# Changing a nanobody against the toxin CcdB

The target was the toxin CcdB from Enterobacterales: MKQFAVYKNKSRNKQAYPYFIDVQADMLAHLNTRLVMPLTPKANSNSQVKALTPVITIEQADYIVLATMITTTDVKNLKAEDAVMDASHLRDPLVSAIDMMILGI

The starting binder was a nanobody: EVQLVESGGGVVQPGRSLRLSCAASGFSLSILTMHWVRQAPGKGLEWIGNILPGLRTLYNPSLKSLVTISRDDSTNTLYLQMNSLRAEDTAIYYCARDTNDLFIMDYWGKGTLVTVSS

Here is the predicted structure of the unmutated complex.
């Protein structure tokens, strides 16, 4: 598991959130939980706050990252076989979303 | 104890509207994401949409123009408004909550049946 890795969601809410992204620092890899944000198809939302919904493309479809739904998950849910991409190129918009939620900047 | 009770189902004519209710007890709707899901006879589960604690709603794009999800925090009740009902909207309708773990809808109601027929 690795910061900015994107995983398939296999749970019962996968139609709402087909993917999630790990945003937890790798320095905290010893914890039994990771901080994650869900991804939903861009078409599911009419959201107007783009700073809080960074866009990520997976297999030629656009998804938004629902930063305000950041939560913890058990590391057992982060299986290597479910990993679909490394989204580390989106570090800046993801960190900016976190800064917006916490600091208002 | 956590309970979710759906109501408002029944037989309706095509083209009509129907509002379903989901009464929640044992927790506050305002702090968790709530979903509506349906299952037509002999079909799998179809996600309709959800409402987040901040009142943002997400919808299945195929249903987006036909449904509206809302909630009333003072009565702890979730709603599904359905318009222009068609025979293919016949299904058992369920409300469900997310836990604080995104990967589990941990409580489901028993469902309410909607039958759309003339």
């Amino acid at each position: 598991m690795k910061q900015f890795a994107v995983y398939k969601n296999k749970s019962r809410n996968k139609q709402a959130y087909p993917y999630f992204i790990d945003v937890q620092a790798d320095m905290l890899a010893h914890l039994n939980t990771r901080l994650v944000m869900p991804l939903t198809p861009k078409a599911n939302s009419n959201s107007q706050v783009k700073a809080l919904t960074p866009v990520i493309t997976i297999e030629q479809a656009d998804y938004i990252v629902l930063a305000t739904m950041i939560t913890t998950t058990d590391v057992k849910n982060l299986k290597a076989e479910d990993a679909v991409m490394d989204a580390s190129h989106l570090r800046d918009p993801l960190v900016s979303a976190i800064d917006m939620m916490i600091l208002g900047i | 104890e956590v309970q979710l009770v759906e109501s408002g189902g029944g037989v309706v004519q095509p083209g009509r509207s129907l509002r379903l209710s989901c009464a929640a007890s044992g927790f506050s709707l305002s702090i968790l994401t709530m979903h509506w899901v349906r299952q037509a006879p002999g079909k799998g589960l179809e996600w309709i949409g959800n409402i987040l604690p901040g009142l943002r709603t997400l919808y299945n794009p195929s249903l987006k123009s036909l449904v509206t999800i809302s909630r009333d925090d003072s009565t702890n009740t979730l709603y599904l408004q359905m318009n222009s009902l068609r025979a293919e909207d016949t299904a058992i309708y369920y409300c469900a909550r997310d836990t604080n773990d995104l990967f589990i809808m941990d409580y489901w109601g028993k469902g309410t049946l909607v039958t759309v027929s003339s």

The nanobody's CDR3 loop lay among target residues Asn13, Phe20, Pro38 and Thr71, while CDR2 reached the target's Met69 and the stretch around Asn44. Numbering is sequential along each chain and follows no antibody scheme. All structures and binding effects here came from computation, not measurement.

## p.Thr33Lys and p.Arg56Lys

In CDR1, Thr33 grazed target Tyr17 and Met69; in CDR2, Arg56 grazed target Ser47, Thr53 and Leu66. With lysine at both positions, predicted binding worsened. No reliable pose emerged to explain why, and the starting design remained the incumbent, the best so far.

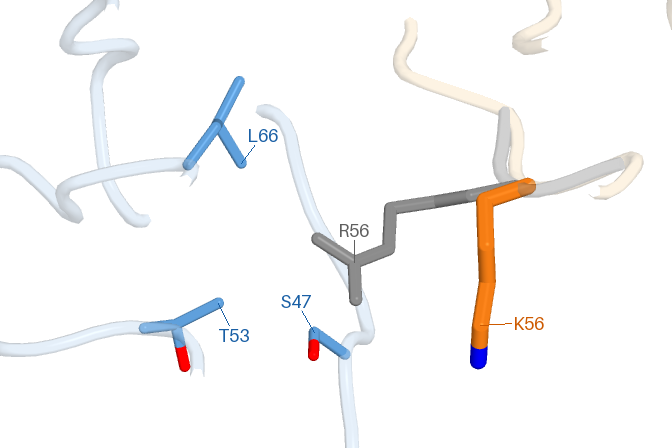
p.Arg56Lys laid onto the earlier pose near target Ser47, Thr53 and Leu66, with the old side chain gray, the new one orange and target residues blue. Here and below, any dashes link polar atoms that lie close in one sampled model; only those that persist from model to model count as bonds in the text.

## p.Leu58Gly

CDR2's Leu58 rested against target Thr40, Asn44 and Ser45. The computed verdict on glycine was reduced binding. The variant could not be placed with confidence, perhaps because glycine removed that packing and loosened the loop.

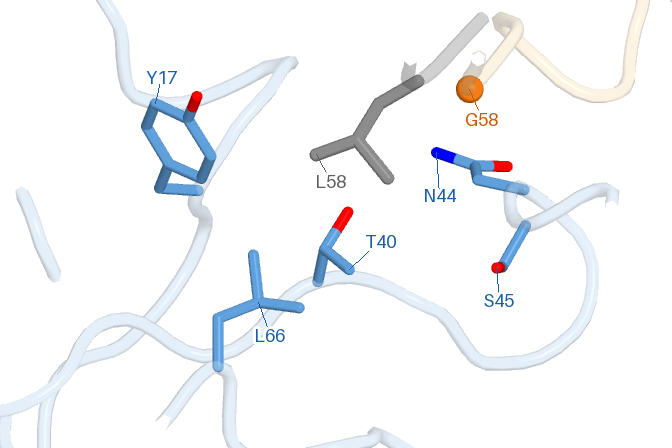
p.Leu58Gly beside target Thr40, Asn44 and Ser45.

## p.Tyr59Ala and p.Asp101Met

CDR2's Tyr59 shared a backbone hydrogen bond with target Asn44, while CDR3's Asp101 skimmed target Thr72 to Asp74 and Asn77. For this binder, the pair was predicted to be about neutral, and it was not kept. Met101 only brushed target Thr71, and Ala59 preserved the backbone bond, which apparently needed no aromatic ring.

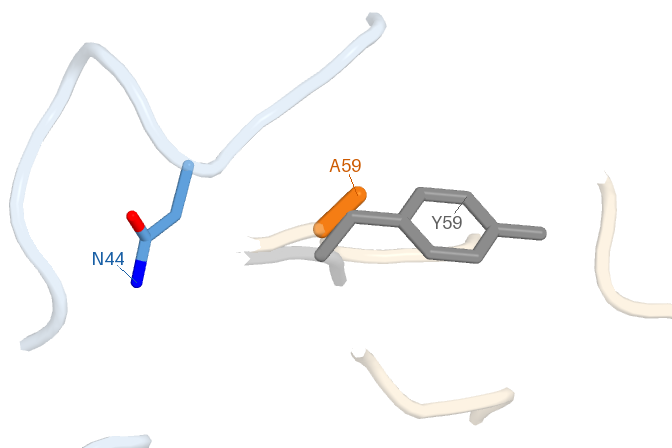
p.Tyr59Ala beside target Asn44.

## p.Arg56Leu and p.Asn100Ala

Binder Arg56 sat at the fringe of the interface, and CDR3's Asn100 hydrogen-bonded to target Thr71 through its backbone. Predicted binding improved, making this variant the incumbent. Ala100 kept the bond, and Leu56 lightly touched target Ser45, Ser47 and Leu66. Such similar contacts did not explain the gain or show which change caused it.

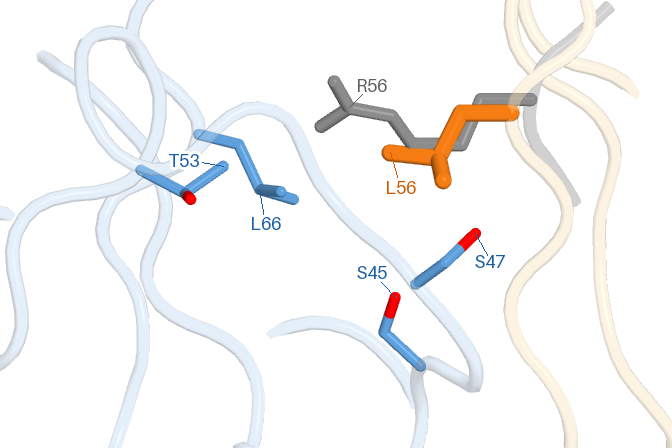
p.Arg56Leu near target Ser45, Ser47, Thr53 and Leu66.

## p.Leu58Ile and p.Phe103Ile

Binder Leu58 covered the target patch around Asn44, while CDR3's Phe103 lay against target Asn9, Ser11, Phe20, Thr73 and Asn77. The modelled verdict on the two isoleucines was greatly reduced binding, with no dependable pose. Isoleucine branches close to the backbone and may have fitted either site poorly, despite being hydrophobic.

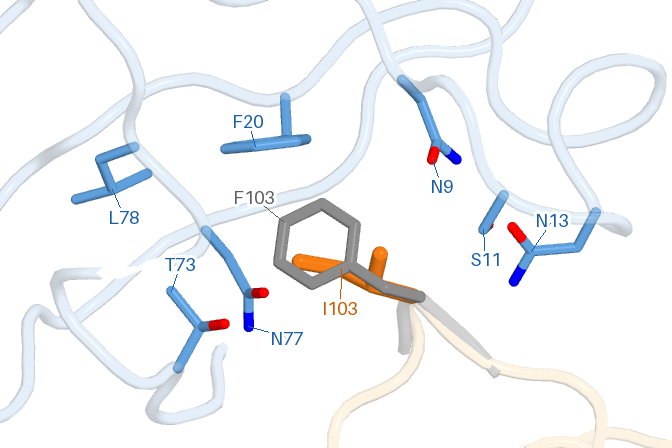
p.Phe103Ile among target Asn9, Ser11, Phe20, Thr73 and Asn77.

## p.Met105Gly

CDR3's Met105 leaned on target Asn13. For this binder, glycine was predicted to hinder binding. The pose was uncertain, though lost packing and a floppier loop were both plausible causes.

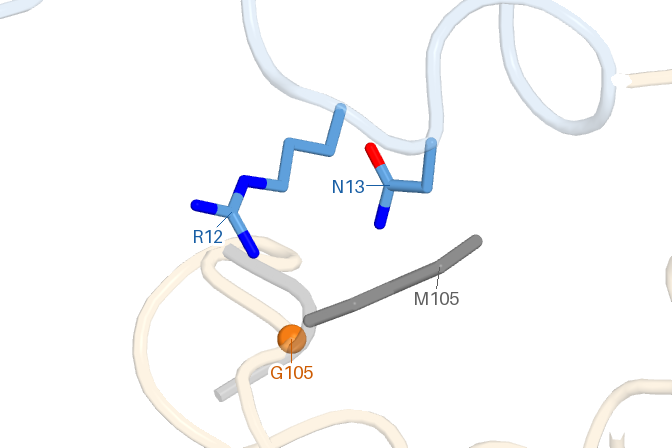
p.Met105Gly beside target Arg12 and Asn13.

## p.Thr57Gln and p.Phe103Arg

CDR2's Thr57 scarcely reached target Asn44, and binder Phe103 sat among mostly polar neighbours beside target Phe20. Predicted binding improved greatly, and both changes entered the incumbent.

Gln57 remained peripheral. Arg103 packed against target Asn77 and hydrogen-bonded through its backbone to target Ser11. Elsewhere, binder Asp98 gained a hydrogen bond to target Asn13, and binder Leu102 gained packing on target Tyr17 while losing Thr71. The framework's backbone bonds to target Gln15 disappeared. A long side chain with a polar tip may have suited this site better than a ring, although the two changes were not separated.

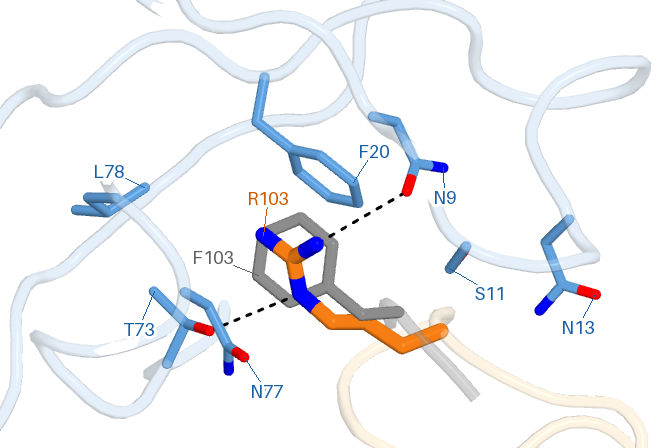
p.Phe103Arg among target Ser11, Asn13, Phe20 and Asn77.

## p.Leu102His

CDR3's Leu102 nestled against target Tyr17, Phe20, Pro38 and Met69, its backbone bonded to target Asn13. Histidine helped predicted binding and was carried forward.

His102 retained most of those contacts and added a hydrogen bond to the backbone of target Met69. Its neighbour Arg103 gained backbone bonds with target Arg12 and Asn13. The likely advantage was a ring that could both pack and satisfy a polar group, whereas leucine's side chain could only pack.

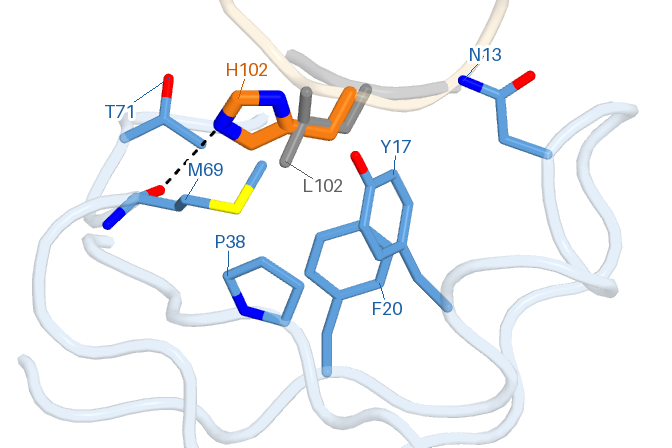
p.Leu102His among target Asn13, Tyr17, Phe20, Pro38 and Met69.

## p.Leu52Ile and p.Ile104Ala

CDR2's Leu52 touched target Met69, and the backbone of CDR3's Ile104 bonded to target Asn13. The computed verdict was improved binding, and this variant became the incumbent.

Ile52 reached target Leu66 as well as Met69, while Ala104 kept the backbone bond. Binder Arg103 gained packing on target Phe20 but lost its backbone bond with target Asn13. Broader hydrophobic contact at 52 or less bulk at 104 could have contributed.

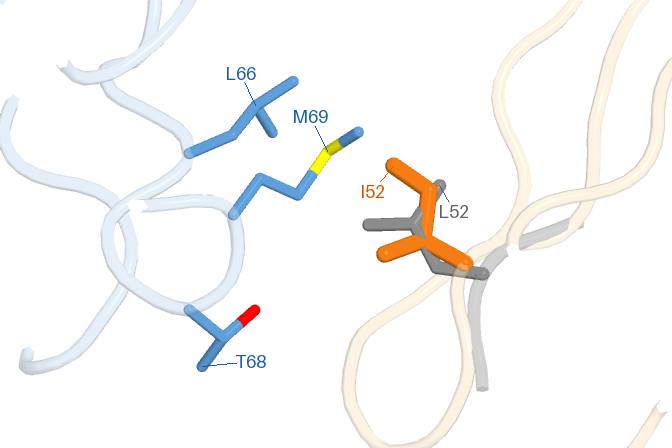
p.Leu52Ile beside target Leu66, Thr68 and Met69.

## p.Leu58Glu and p.Asp101Tyr

Binder Leu58 still lay on target Thr40, Asn44 and Ser45, while binder Asp101 grazed target Phe20, Thr71 and Thr72. Predicted binding worsened sharply, leaving no trustworthy pose. Burying a charge at 58 may have been costly, but the bulky tyrosine could also have interfered.

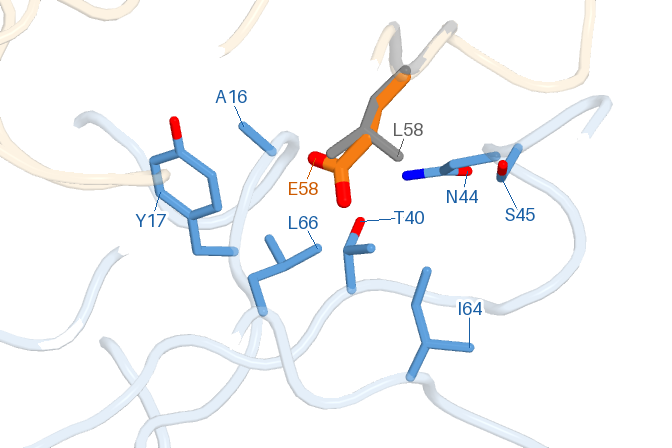
p.Leu58Glu laid onto the earlier pose near target Thr40, Asn44 and Ser45.

## p.Leu58Asp and p.Arg103Leu

Binder Leu58 occupied that same patch; binder Arg103 packed against target Ser11, Phe20 and Asn77, its backbone bonded to target Ser11 and Arg12. The predicted verdict on the pair was much weaker binding. No clear pose emerged, and either a charge at 58 or the loss of arginine's reach and polarity might have been responsible.

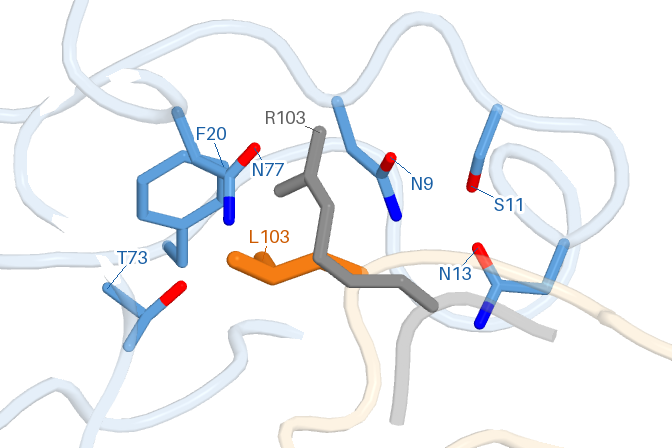
p.Arg103Leu among target Ser11, Phe20 and Asn77.

## p.Tyr59Ala and p.Ala100Val

Binder Tyr59 and Ala100 used their backbones to hydrogen-bond to target Asn44 and Thr71, respectively. For this binder, the changes were computed to be roughly neutral, so the incumbent stayed. Both bonds survived, again suggesting that the backbone mattered more than the side chain at these positions.

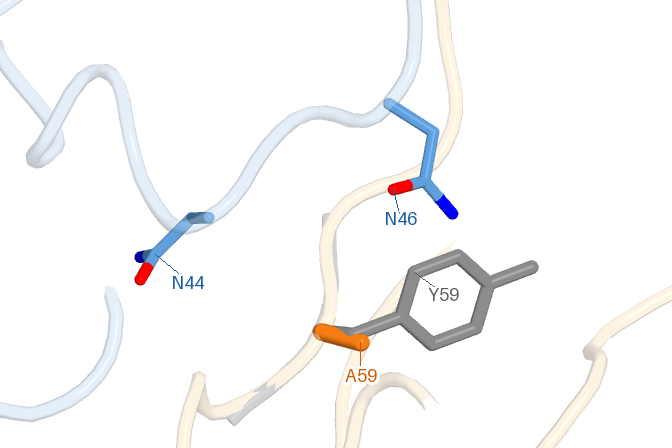
p.Tyr59Ala near target Asn44 and Asn46.

## p.His102Pro

Binder His102 sat against target Tyr17, Phe20, Pro38, Met69 and Thr71, hydrogen-bonding to target Asn13 and Met69. With proline, predicted binding fell steeply. Pro102 packed only against target Thr73, and binder Asp98 lost its bond to target Asn13. Proline lacks both a backbone NH and a polar side chain, and its rigidity probably reshaped the loop.

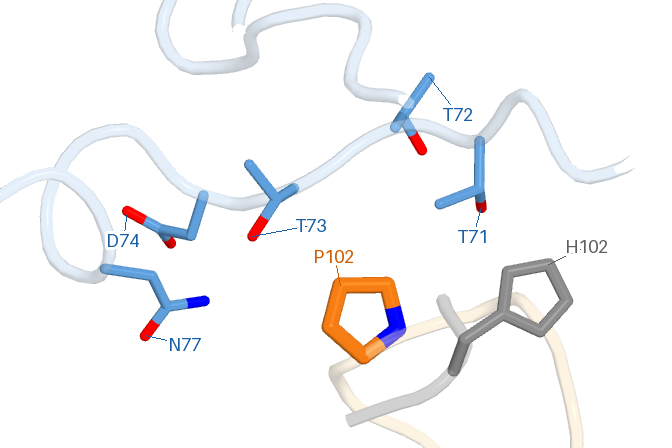
p.His102Pro, with the old binder laid onto the new pose, near target Thr71, Thr72, Thr73, Asp74 and Asn77.

## p.Asn50His and p.Arg103Val

CDR2's Asn50 hydrogen-bonded to target Tyr17, while binder Arg103 spanned target Ser11, Phe20 and Asn77. The modelled verdict was greatly reduced binding, without a credible pose. Histidine may have crowded the target's tyrosine, or valine may have been too short to replace arginine.

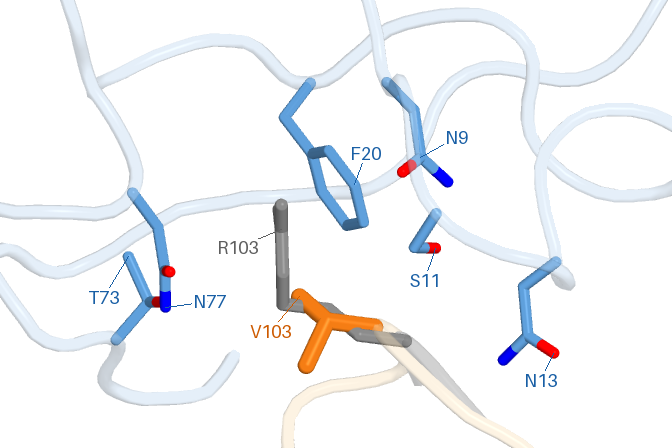
p.Arg103Val among target Ser11, Phe20 and Asn77.

## p.Leu58Gly, revisited

Binder Leu58 still met target Thr40, Asn44 and Ser45, now in a much altered design. Here too, glycine hindered predicted binding. Gly58 only skimmed target Asn44 and Ser45, and framework Lys64 lost its contacts with target Asn46. New contacts from binder Leu56 and Gln57 apparently could not make up for the missing side chain.

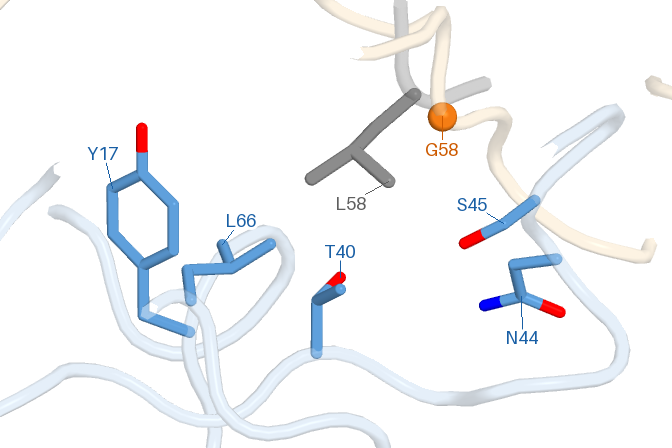
p.Leu58Gly near target Thr40, Asn44, Ser45 and Leu66.

## p.Leu58His

This change put a polar ring where binder Leu58 covered the target's Asn44 patch. Predicted binding worsened. His58 kept leucine's partners and added target Leu66, but binder Lys64 lost its packing on target Ser45 and its hydrogen bond to target Asn46. Shape and hydrophobicity seemed to matter more than simply filling the space.

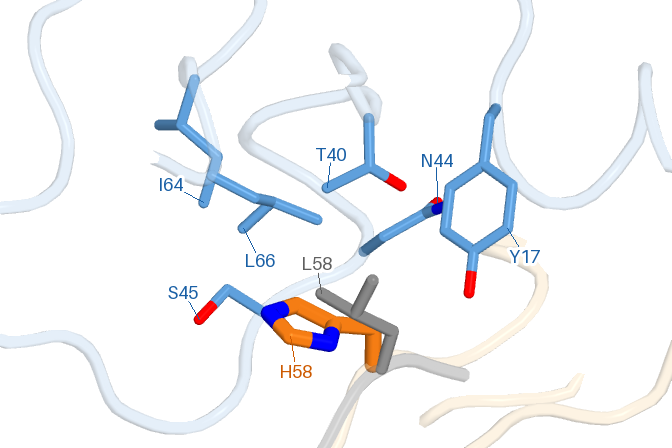
p.Leu58His among target Thr40, Asn44, Ser45 and Leu66.

## p.Arg103Gly

Binder Arg103 bonded to the target loop at Ser11 and Arg12 and rested on target Phe20 and Asn77. The computed verdict on glycine was far weaker binding. Gly103 made no lasting contact, binder His102 lost its hold on target Met69, and binder Asp98 lost its bond to target Asn13. Arginine therefore probably helped position the rest of CDR3.

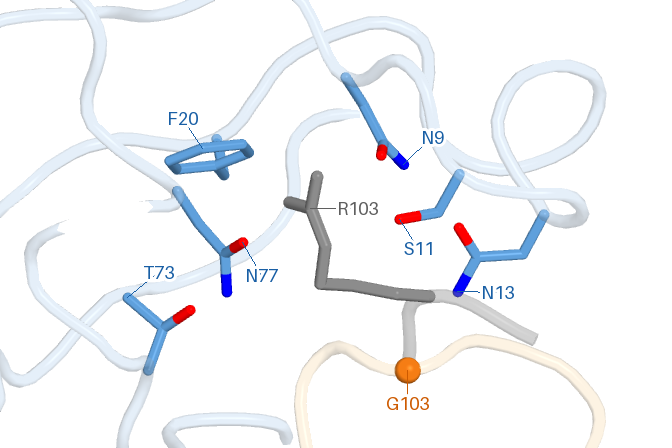
p.Arg103Gly among target Ser11, Asn13, Phe20 and Asn77.

## The resulting design

The best design combined p.Leu52Ile, p.Arg56Leu, p.Thr57Gln, p.Asn100Ala, p.Leu102His, p.Phe103Arg and p.Ile104Ala. It had a confidently modelled interface and was predicted to bind far better than the start.

Its sequence was: EVQLVESGGGVVQPGRSLRLSCAASGFSLSILTMHWVRQAPGKGLEWIGNIIPGLLQLYNPSLKSLVTISRDDSTNTLYLQMNSLRAEDTAIYYCARDTADHRAMDYWGKGTLVTVSS

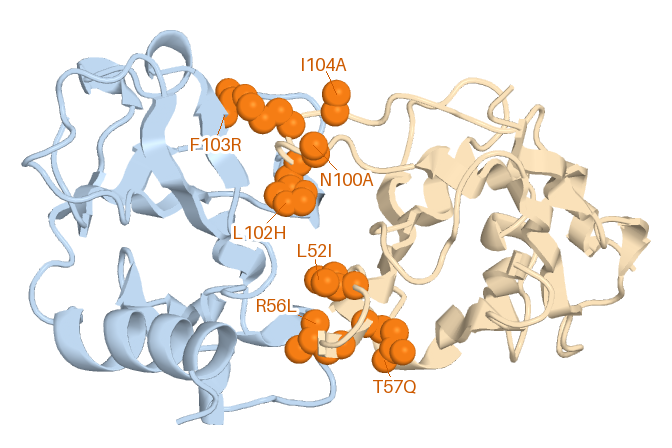
The whole final complex, with the target pale blue, the binder pale orange and side chains that differ from the start as orange spheres.

## What CcdB wants from a binder

In CDR3, the predictions favored side chains that combine packing with polarity: histidine at 102, bonding to the backbone of target Met69, and arginine at 103, stretching across target Ser11, Phe20 and Asn77. In CDR2, they favored leucine at 58 against target Thr40, Asn44 and Ser45. Isoleucine at 52, on target Leu66 and Met69, had support only as part of a pair. Binder positions 59, 100 and 104 bonded through their backbones and accepted alanine.

The predictions argued against glycine at binder positions 58, 103 and 105, histidine at 58, and proline at 102. Acidic residues at 58 and branched hydrophobic ones at 103 also looked unfavorable, though they appeared only alongside other changes.